Client: My starting design is an antibody Fv against an ArsR/SmtB family metalloregulator, a transcription factor from Gammaproteobacteria.

Target: MSPLTFYKSLADETRLLSLLLIATEQELCVCELMQALDESQPKISRHLAQLRKAGLLQDRRQGQWVFYRISQSLPQWMQQVLLDSLHNSQTYIAHSQQRLAQMGDRPTRNGKCC

Starting design: VH: QITLKESGPTLVKPTQTLTLTCTVSGFTLTGYSIHWIRQPPGKALEWLGVILILGTTRYNAAFMSRLTITKDNSKNQVVLTMNNMDPVDTATYYCARVDFLKWYFDYWGQGTLVTVSS VL: DIQMTQSPSSLSASVGDRVTITCKASQDIENYLAWYQQKPGKAPKLLIYDATKLETGVPDRFSGSGYGTDFTFTISSLQPEDIATYFCQQDYATPWTFGQGTKLEIK

How does it sit?

Consultant: Every structure and outcome here is a computed prediction, plausible but never measured. H: and L: mark the binder's heavy and light chains, each numbered sequentially; target residues have no prefix.

H:Phe100 rests against the helical residues Ala23, Leu83 and Leu86, and H:Leu101 against Ile70 and Gln79. The second heavy-chain loop covers Thr24 to Gln26, while the light chain meets the strands bearing Arg60 and Arg69. Each variant is compared with its parent, the best design so far.

Client: H:Leu52 lies against Glu25 and Gln26. Does the H:Leu52 to Gln variant bind more tightly than the parent?

Consultant: No, predicted binding is essentially unchanged. Glutamine hydrogen-bonds to Gln26 but loses contact with Glu25, probably an even trade.

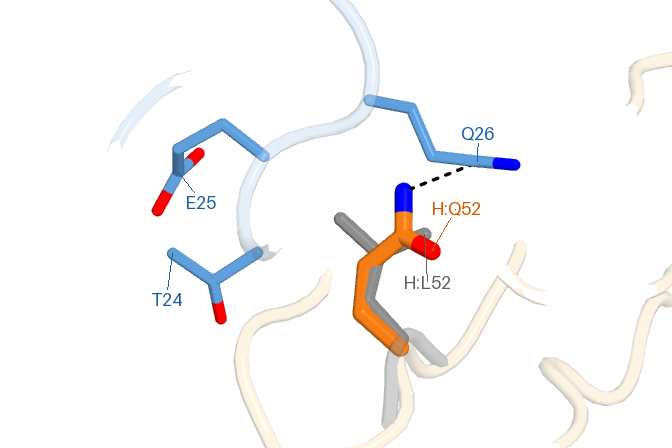
H:Leu52 to Gln beside Thr24, Glu25 and Gln26, with the old side chain gray, the new one orange and target residues blue. Dashes in these pictures mark polar contacts in a single prediction; a bond that most other predictions lack is treated as absent in the text.

Client: H:Trp103 contacts Gln26, Glu27 and Arg69. Is the interaction likely to be reinforced by H:Trp103 to Glu?

Consultant: No, likely undermined. Glutamate forms a salt bridge with Arg69 and still touches Gln26, but leaves Glu27. The charge pair apparently cannot substitute for a broad aromatic surface.

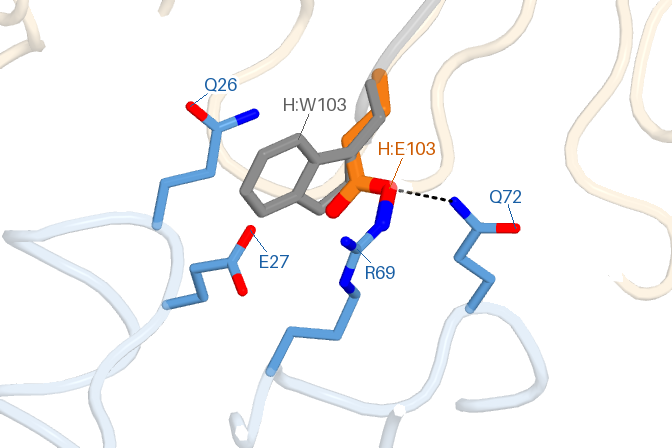
H:Trp103 to Glu, with Gln26, Glu27 and Arg69.

Client: L:Ala93 only grazes Arg60 and Gln62. Does L:Ala93 to Ser strengthen binding?

Consultant: No, modelled binding stays about the same. Serine is just as peripheral, so its hydroxyl probably has little to do.

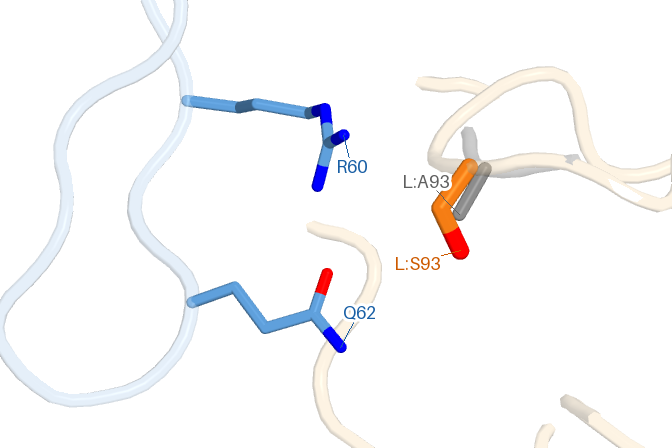
L:Ala93 to Ser, with Arg60 and Gln62.

Client: H:Arg58 holds Glu25 by a salt bridge and a hydrogen bond to its backbone, near the positive Arg106 and Arg109. H:Phe100 touches Ala23, Leu83 and Leu86. Would you expect H:Arg58 to Thr with H:Phe100 to Leu to destabilise the complex?

Consultant: Yes, it is likely destabilised. Threonine touches Arg106 but gives up both links to Glu25, and leucine reaches only Leu83. Either loss could be responsible.

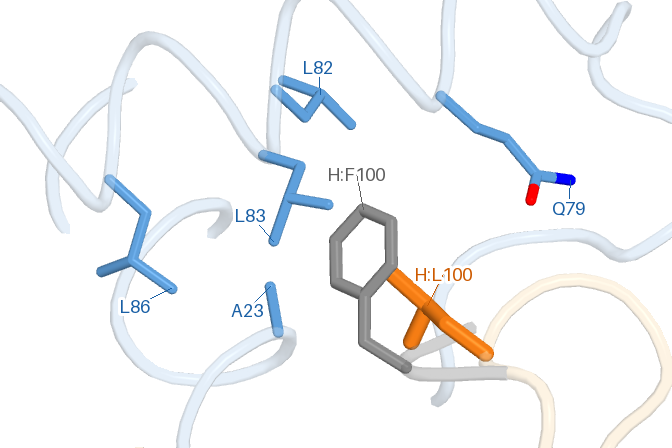
H:Phe100 to Leu, with Ala23, Leu83 and Leu86.

Client: H:Leu52 meets Glu25 and Gln26, and H:Leu54 meets Thr24 and Gln90. Does H:Leu52 to Trp with H:Leu54 to Pro improve affinity?

Consultant: No, predicted affinity drops sharply. The binder cannot be placed reliably, so its contacts are unknown. Tryptophan might crowd the interface, or proline might distort the loop.

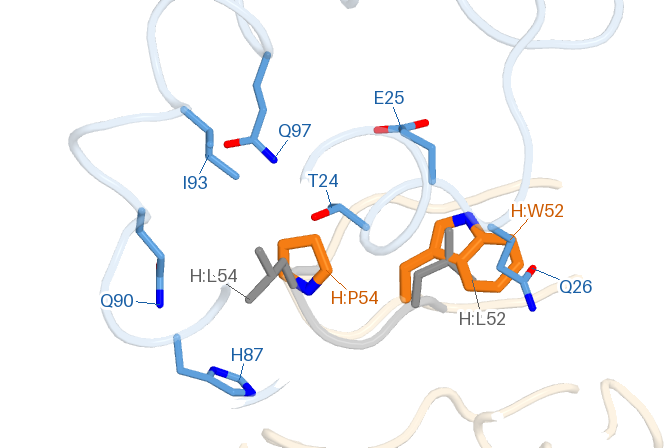
H:Leu52 to Trp and H:Leu54 to Pro, overlaid on the parent's pose near Thr24, Glu25, Gln26 and Gln90.

Client: L:Tyr32 hydrogen-bonds to the Asp59 backbone and leans on Arg60 and Arg69; L:Glu55 has no lasting target contact. Does a variant with L:Tyr32 to Arg and L:Glu55 to Tyr bind more tightly?

Consultant: Yes, it is predicted to bind more tightly, and becomes the parent. Local contacts don't explain why: L:Arg32 sits near the like-charged Arg69, and L:Tyr55 makes no consistent contact. Elsewhere, H:Thr56 gains Glu25 and H:Met64 gains Pro107, but both also do so in variants that fare worse. Neither replacement can be credited alone.

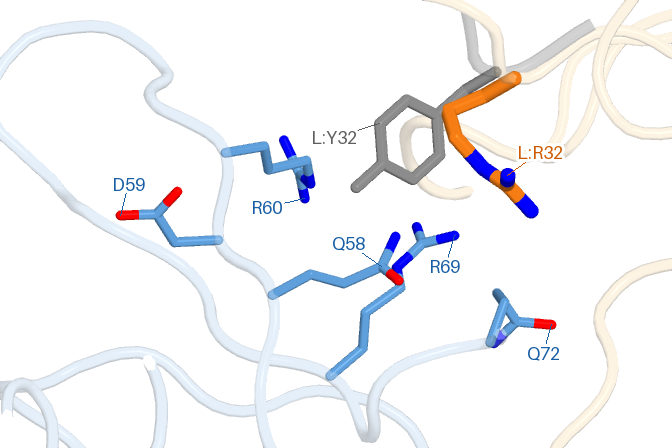
L:Tyr32 to Arg, with Asp59, Arg60 and Arg69.

Client: H:Leu54 touches Thr24 and Gln90, while L:Ala93 skims Arg60 and Gln62. Are H:Leu54 to Asn and L:Ala93 to Glu likely to reinforce the interaction?

Consultant: No, it is likely left as is. Asparagine hydrogen-bonds to Glu25 and glutamate pairs with Arg60. These polar gains may only offset the lost leucine packing.

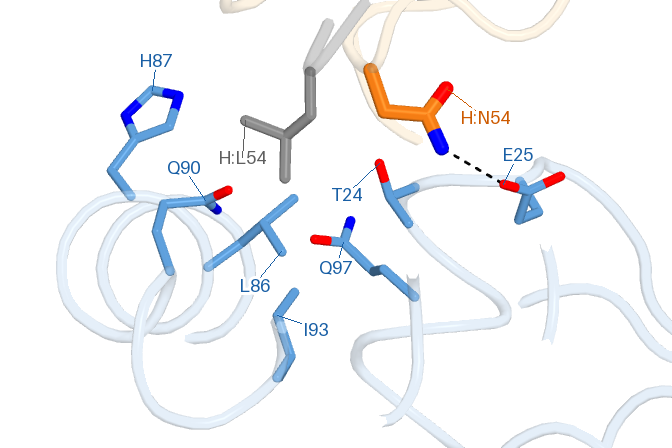
H:Leu54 to Asn, with Thr24, Glu25 and Gln90.

Client: H:Arg58 has its two links to Glu25 and now also touches Arg106. Does H:Arg58 to Lys strengthen binding?

Consultant: No, computed binding stays about the same. Lysine keeps the bond to the Glu25 backbone but loses the salt bridge and the Arg106 packing. Less repulsion from Arg109 may compensate.

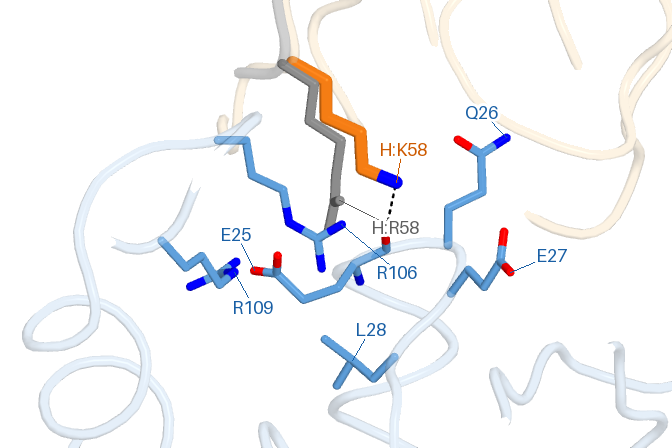
H:Arg58 to Lys, with Glu25, Arg106 and Arg109.

Client: H:Trp103 covers Gln26, Glu27 and Arg69, and L:Arg32 is near Arg69 too. Would you expect H:Trp103 to Arg with L:Arg32 to Tyr to destabilise the complex?

Consultant: Yes, the complex is likely destabilised. H:Arg103 loses the ring's packing and brings positive charge near Arg69, L:Tyr32 hardly reaches the target, and L:Asp91 lets go of Arg69. Given the earlier glutamate variant, I suspect the loss of tryptophan, though this pair doesn't isolate it.

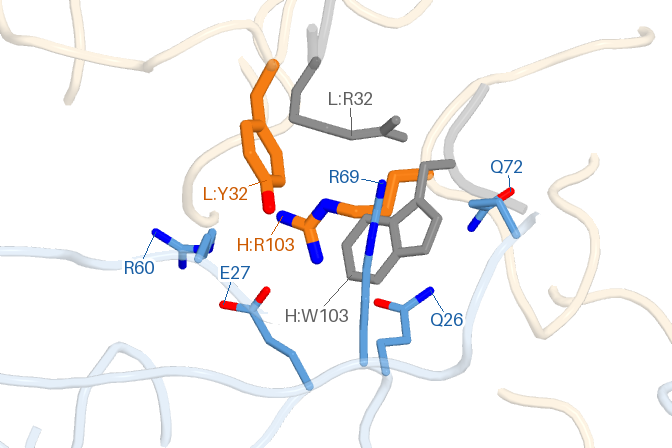
H:Trp103 to Arg and L:Arg32 to Tyr, with Gln26, Glu27, Arg60 and Arg69.

Client: In the parent, L:Asp91 holds Arg69 through its backbone and a salt bridge. Can you tell me whether L:Asp91 to Ser improves affinity?

Consultant: Yes, predicted affinity improves, and this is the new parent. Serine has no persistent target contact, but L:Arg32 now rests against Arg69 and Gln72, and H:Ile53 against Thr24. The smaller, neutral residue may let the interface settle in a way that outweighs the salt bridge.

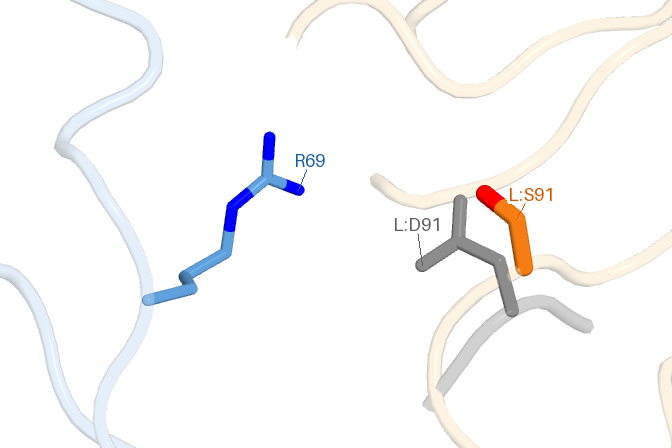
L:Asp91 to Ser, with Arg69.

Client: H:Leu54 now touches just Thr24. Does the H:Leu54 to Thr variant bind more tightly?

Consultant: No, predicted binding is much weaker. Threonine keeps Thr24 and adds Leu86, but H:Ile53 shifts from Thr24 to Leu86, and H:Thr56 loses Glu25. Since asparagine is tolerated here in a paired replacement, threonine's branching next to the backbone may matter more than its polarity.

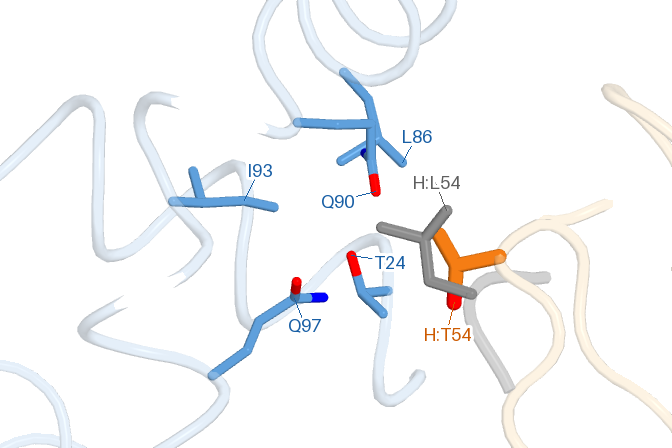
H:Leu54 to Thr, with Thr24, Leu86 and Gln90.

Client: L:Asn31 just brushes Gln72, as L:Trp96 does Gln26. Is the interaction likely to be reinforced by L:Asn31 to Arg with L:Trp96 to Leu?

Consultant: No, likely left as is. Neither new residue stays in contact with the target. Neighbours gain bonds to Asp59 and Arg69 but lose contacts with Gln72, which may balance out.

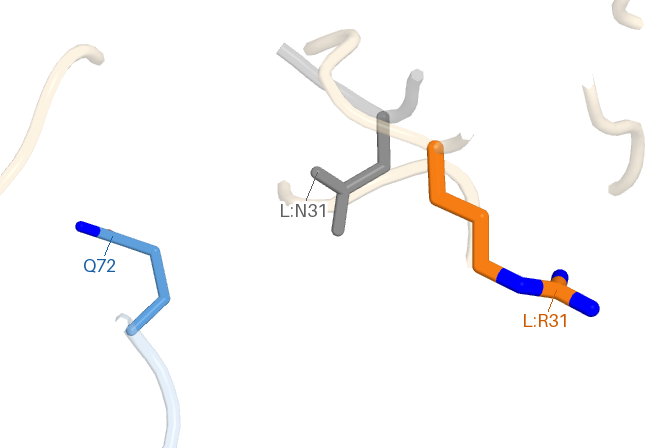
L:Asn31 to Arg, with Gln72.

Client: L:Arg32 lies against Arg69 and Gln72, hydrogen-bonding to the latter. Does L:Arg32 to Tyr alone strengthen binding?

Consultant: Yes, it strengthens modelled binding and is carried forward. Tyrosine keeps both packing partners and hydrogen-bonds to Gln58, Arg69 and Gln72. A neutral ring probably suits Arg69 better than another positive charge. These contacts differ from the starting tyrosine's, suggesting that its surroundings matter.

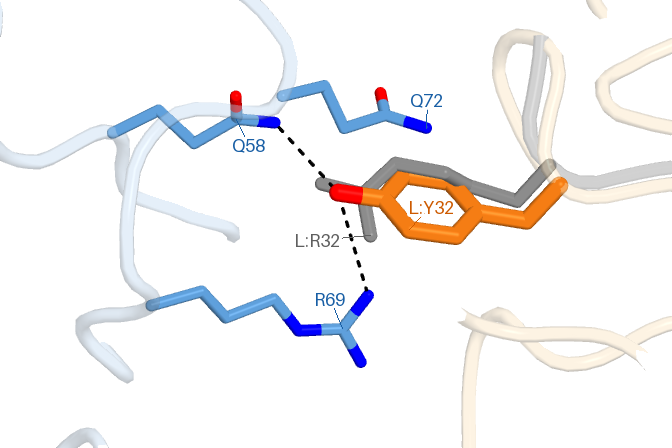
L:Arg32 to Tyr, with Gln58, Arg69 and Gln72.

Client: H:Phe100 now nestles among Ala23, Leu82, Leu83 and Leu86. Would you expect H:Phe100 to Val to destabilise the complex?

Consultant: No, stability likely stays the same. Valine reaches only Leu83, and bonds to His87, Gln76 and Gln79 disappear elsewhere. New contacts from the second heavy-chain loop to Thr24, Gln97 and Asp105 may make up the difference.

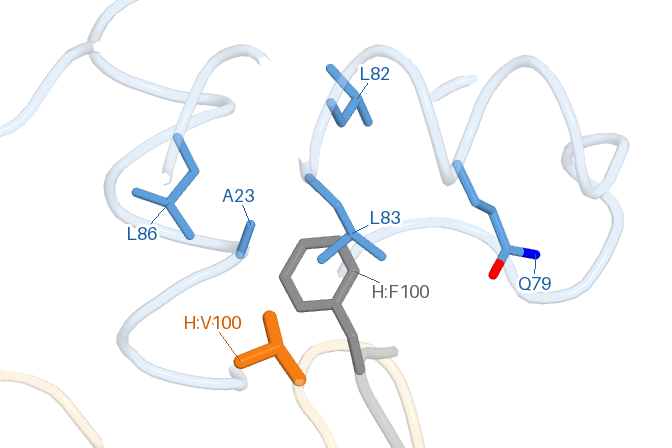
H:Phe100 to Val, with Ala23, Leu82, Leu83 and Leu86.

Client: H:Thr30 touches His87 and bonds to it through the binder's backbone. Does H:Thr30 to Leu improve affinity?

Consultant: No, expected affinity is steady. Leucine preserves both interactions, probably because a backbone bond depends little on the side chain.

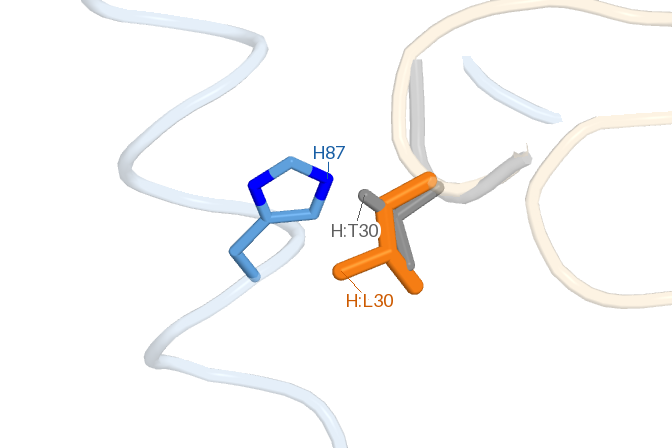
H:Thr30 to Leu, with His87.

Client: Which design is best overall?

Consultant: The one carrying L:Glu55 to Tyr and L:Asp91 to Ser, with L:Tyr32 restored. It is predicted to bind far better than the start, and its interface is modelled with confidence.

Its sequence: VH: QITLKESGPTLVKPTQTLTLTCTVSGFTLTGYSIHWIRQPPGKALEWLGVILILGTTRYNAAFMSRLTITKDNSKNQVVLTMNNMDPVDTATYYCARVDFLKWYFDYWGQGTLVTVSS VL: DIQMTQSPSSLSASVGDRVTITCKASQDIENYLAWYQQKPGKAPKLLIYDATKLYTGVPDRFSGSGYGTDFTFTISSLQPEDIATYFCQQSYATPWTFGQGTKLEIK

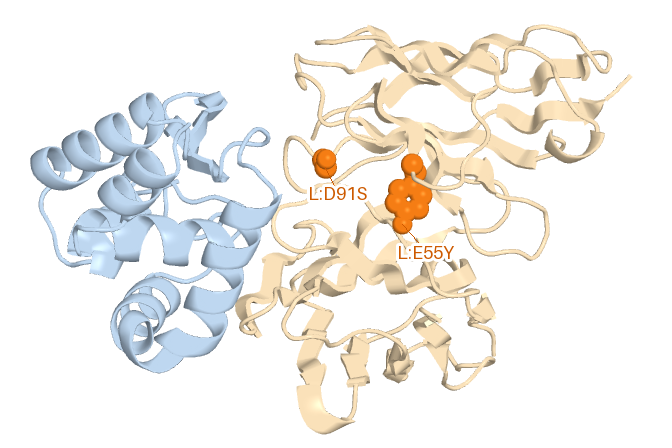
The final complex, with the target pale blue, the binder pale orange and side chains that differ from the start as orange spheres.

Client: What does this target want from a binder?

Consultant: The predictions favor uncharged aromatic rings around Arg69, namely H:Trp103 and L:Tyr32, supported by a small, neutral L:Ser91. Salt bridges to Arg69 are no guarantee: both acidic residues that form one fare worse than these neutral alternatives. L:Tyr55 is retained, though its own contribution is unresolved.

Along Thr24 to Gln26, they favor H:Leu54, a hydrogen bond from H:Thr56, leucine or glutamine at H:52, and arginine or lysine at H:58 to reach the Glu25 backbone. The helical patch takes hydrophobic residues at H:100 and H:101, with valine serving as well as phenylalanine at H:100. H:Lys102 and the backbones of H:Thr30 and L:Tyr92 supply further hydrogen bonds.

The predictions argue against charge at H:103, threonine at H:54, and two pairings: H:Trp52 with H:Pro54, and H:Thr58 with H:Leu100.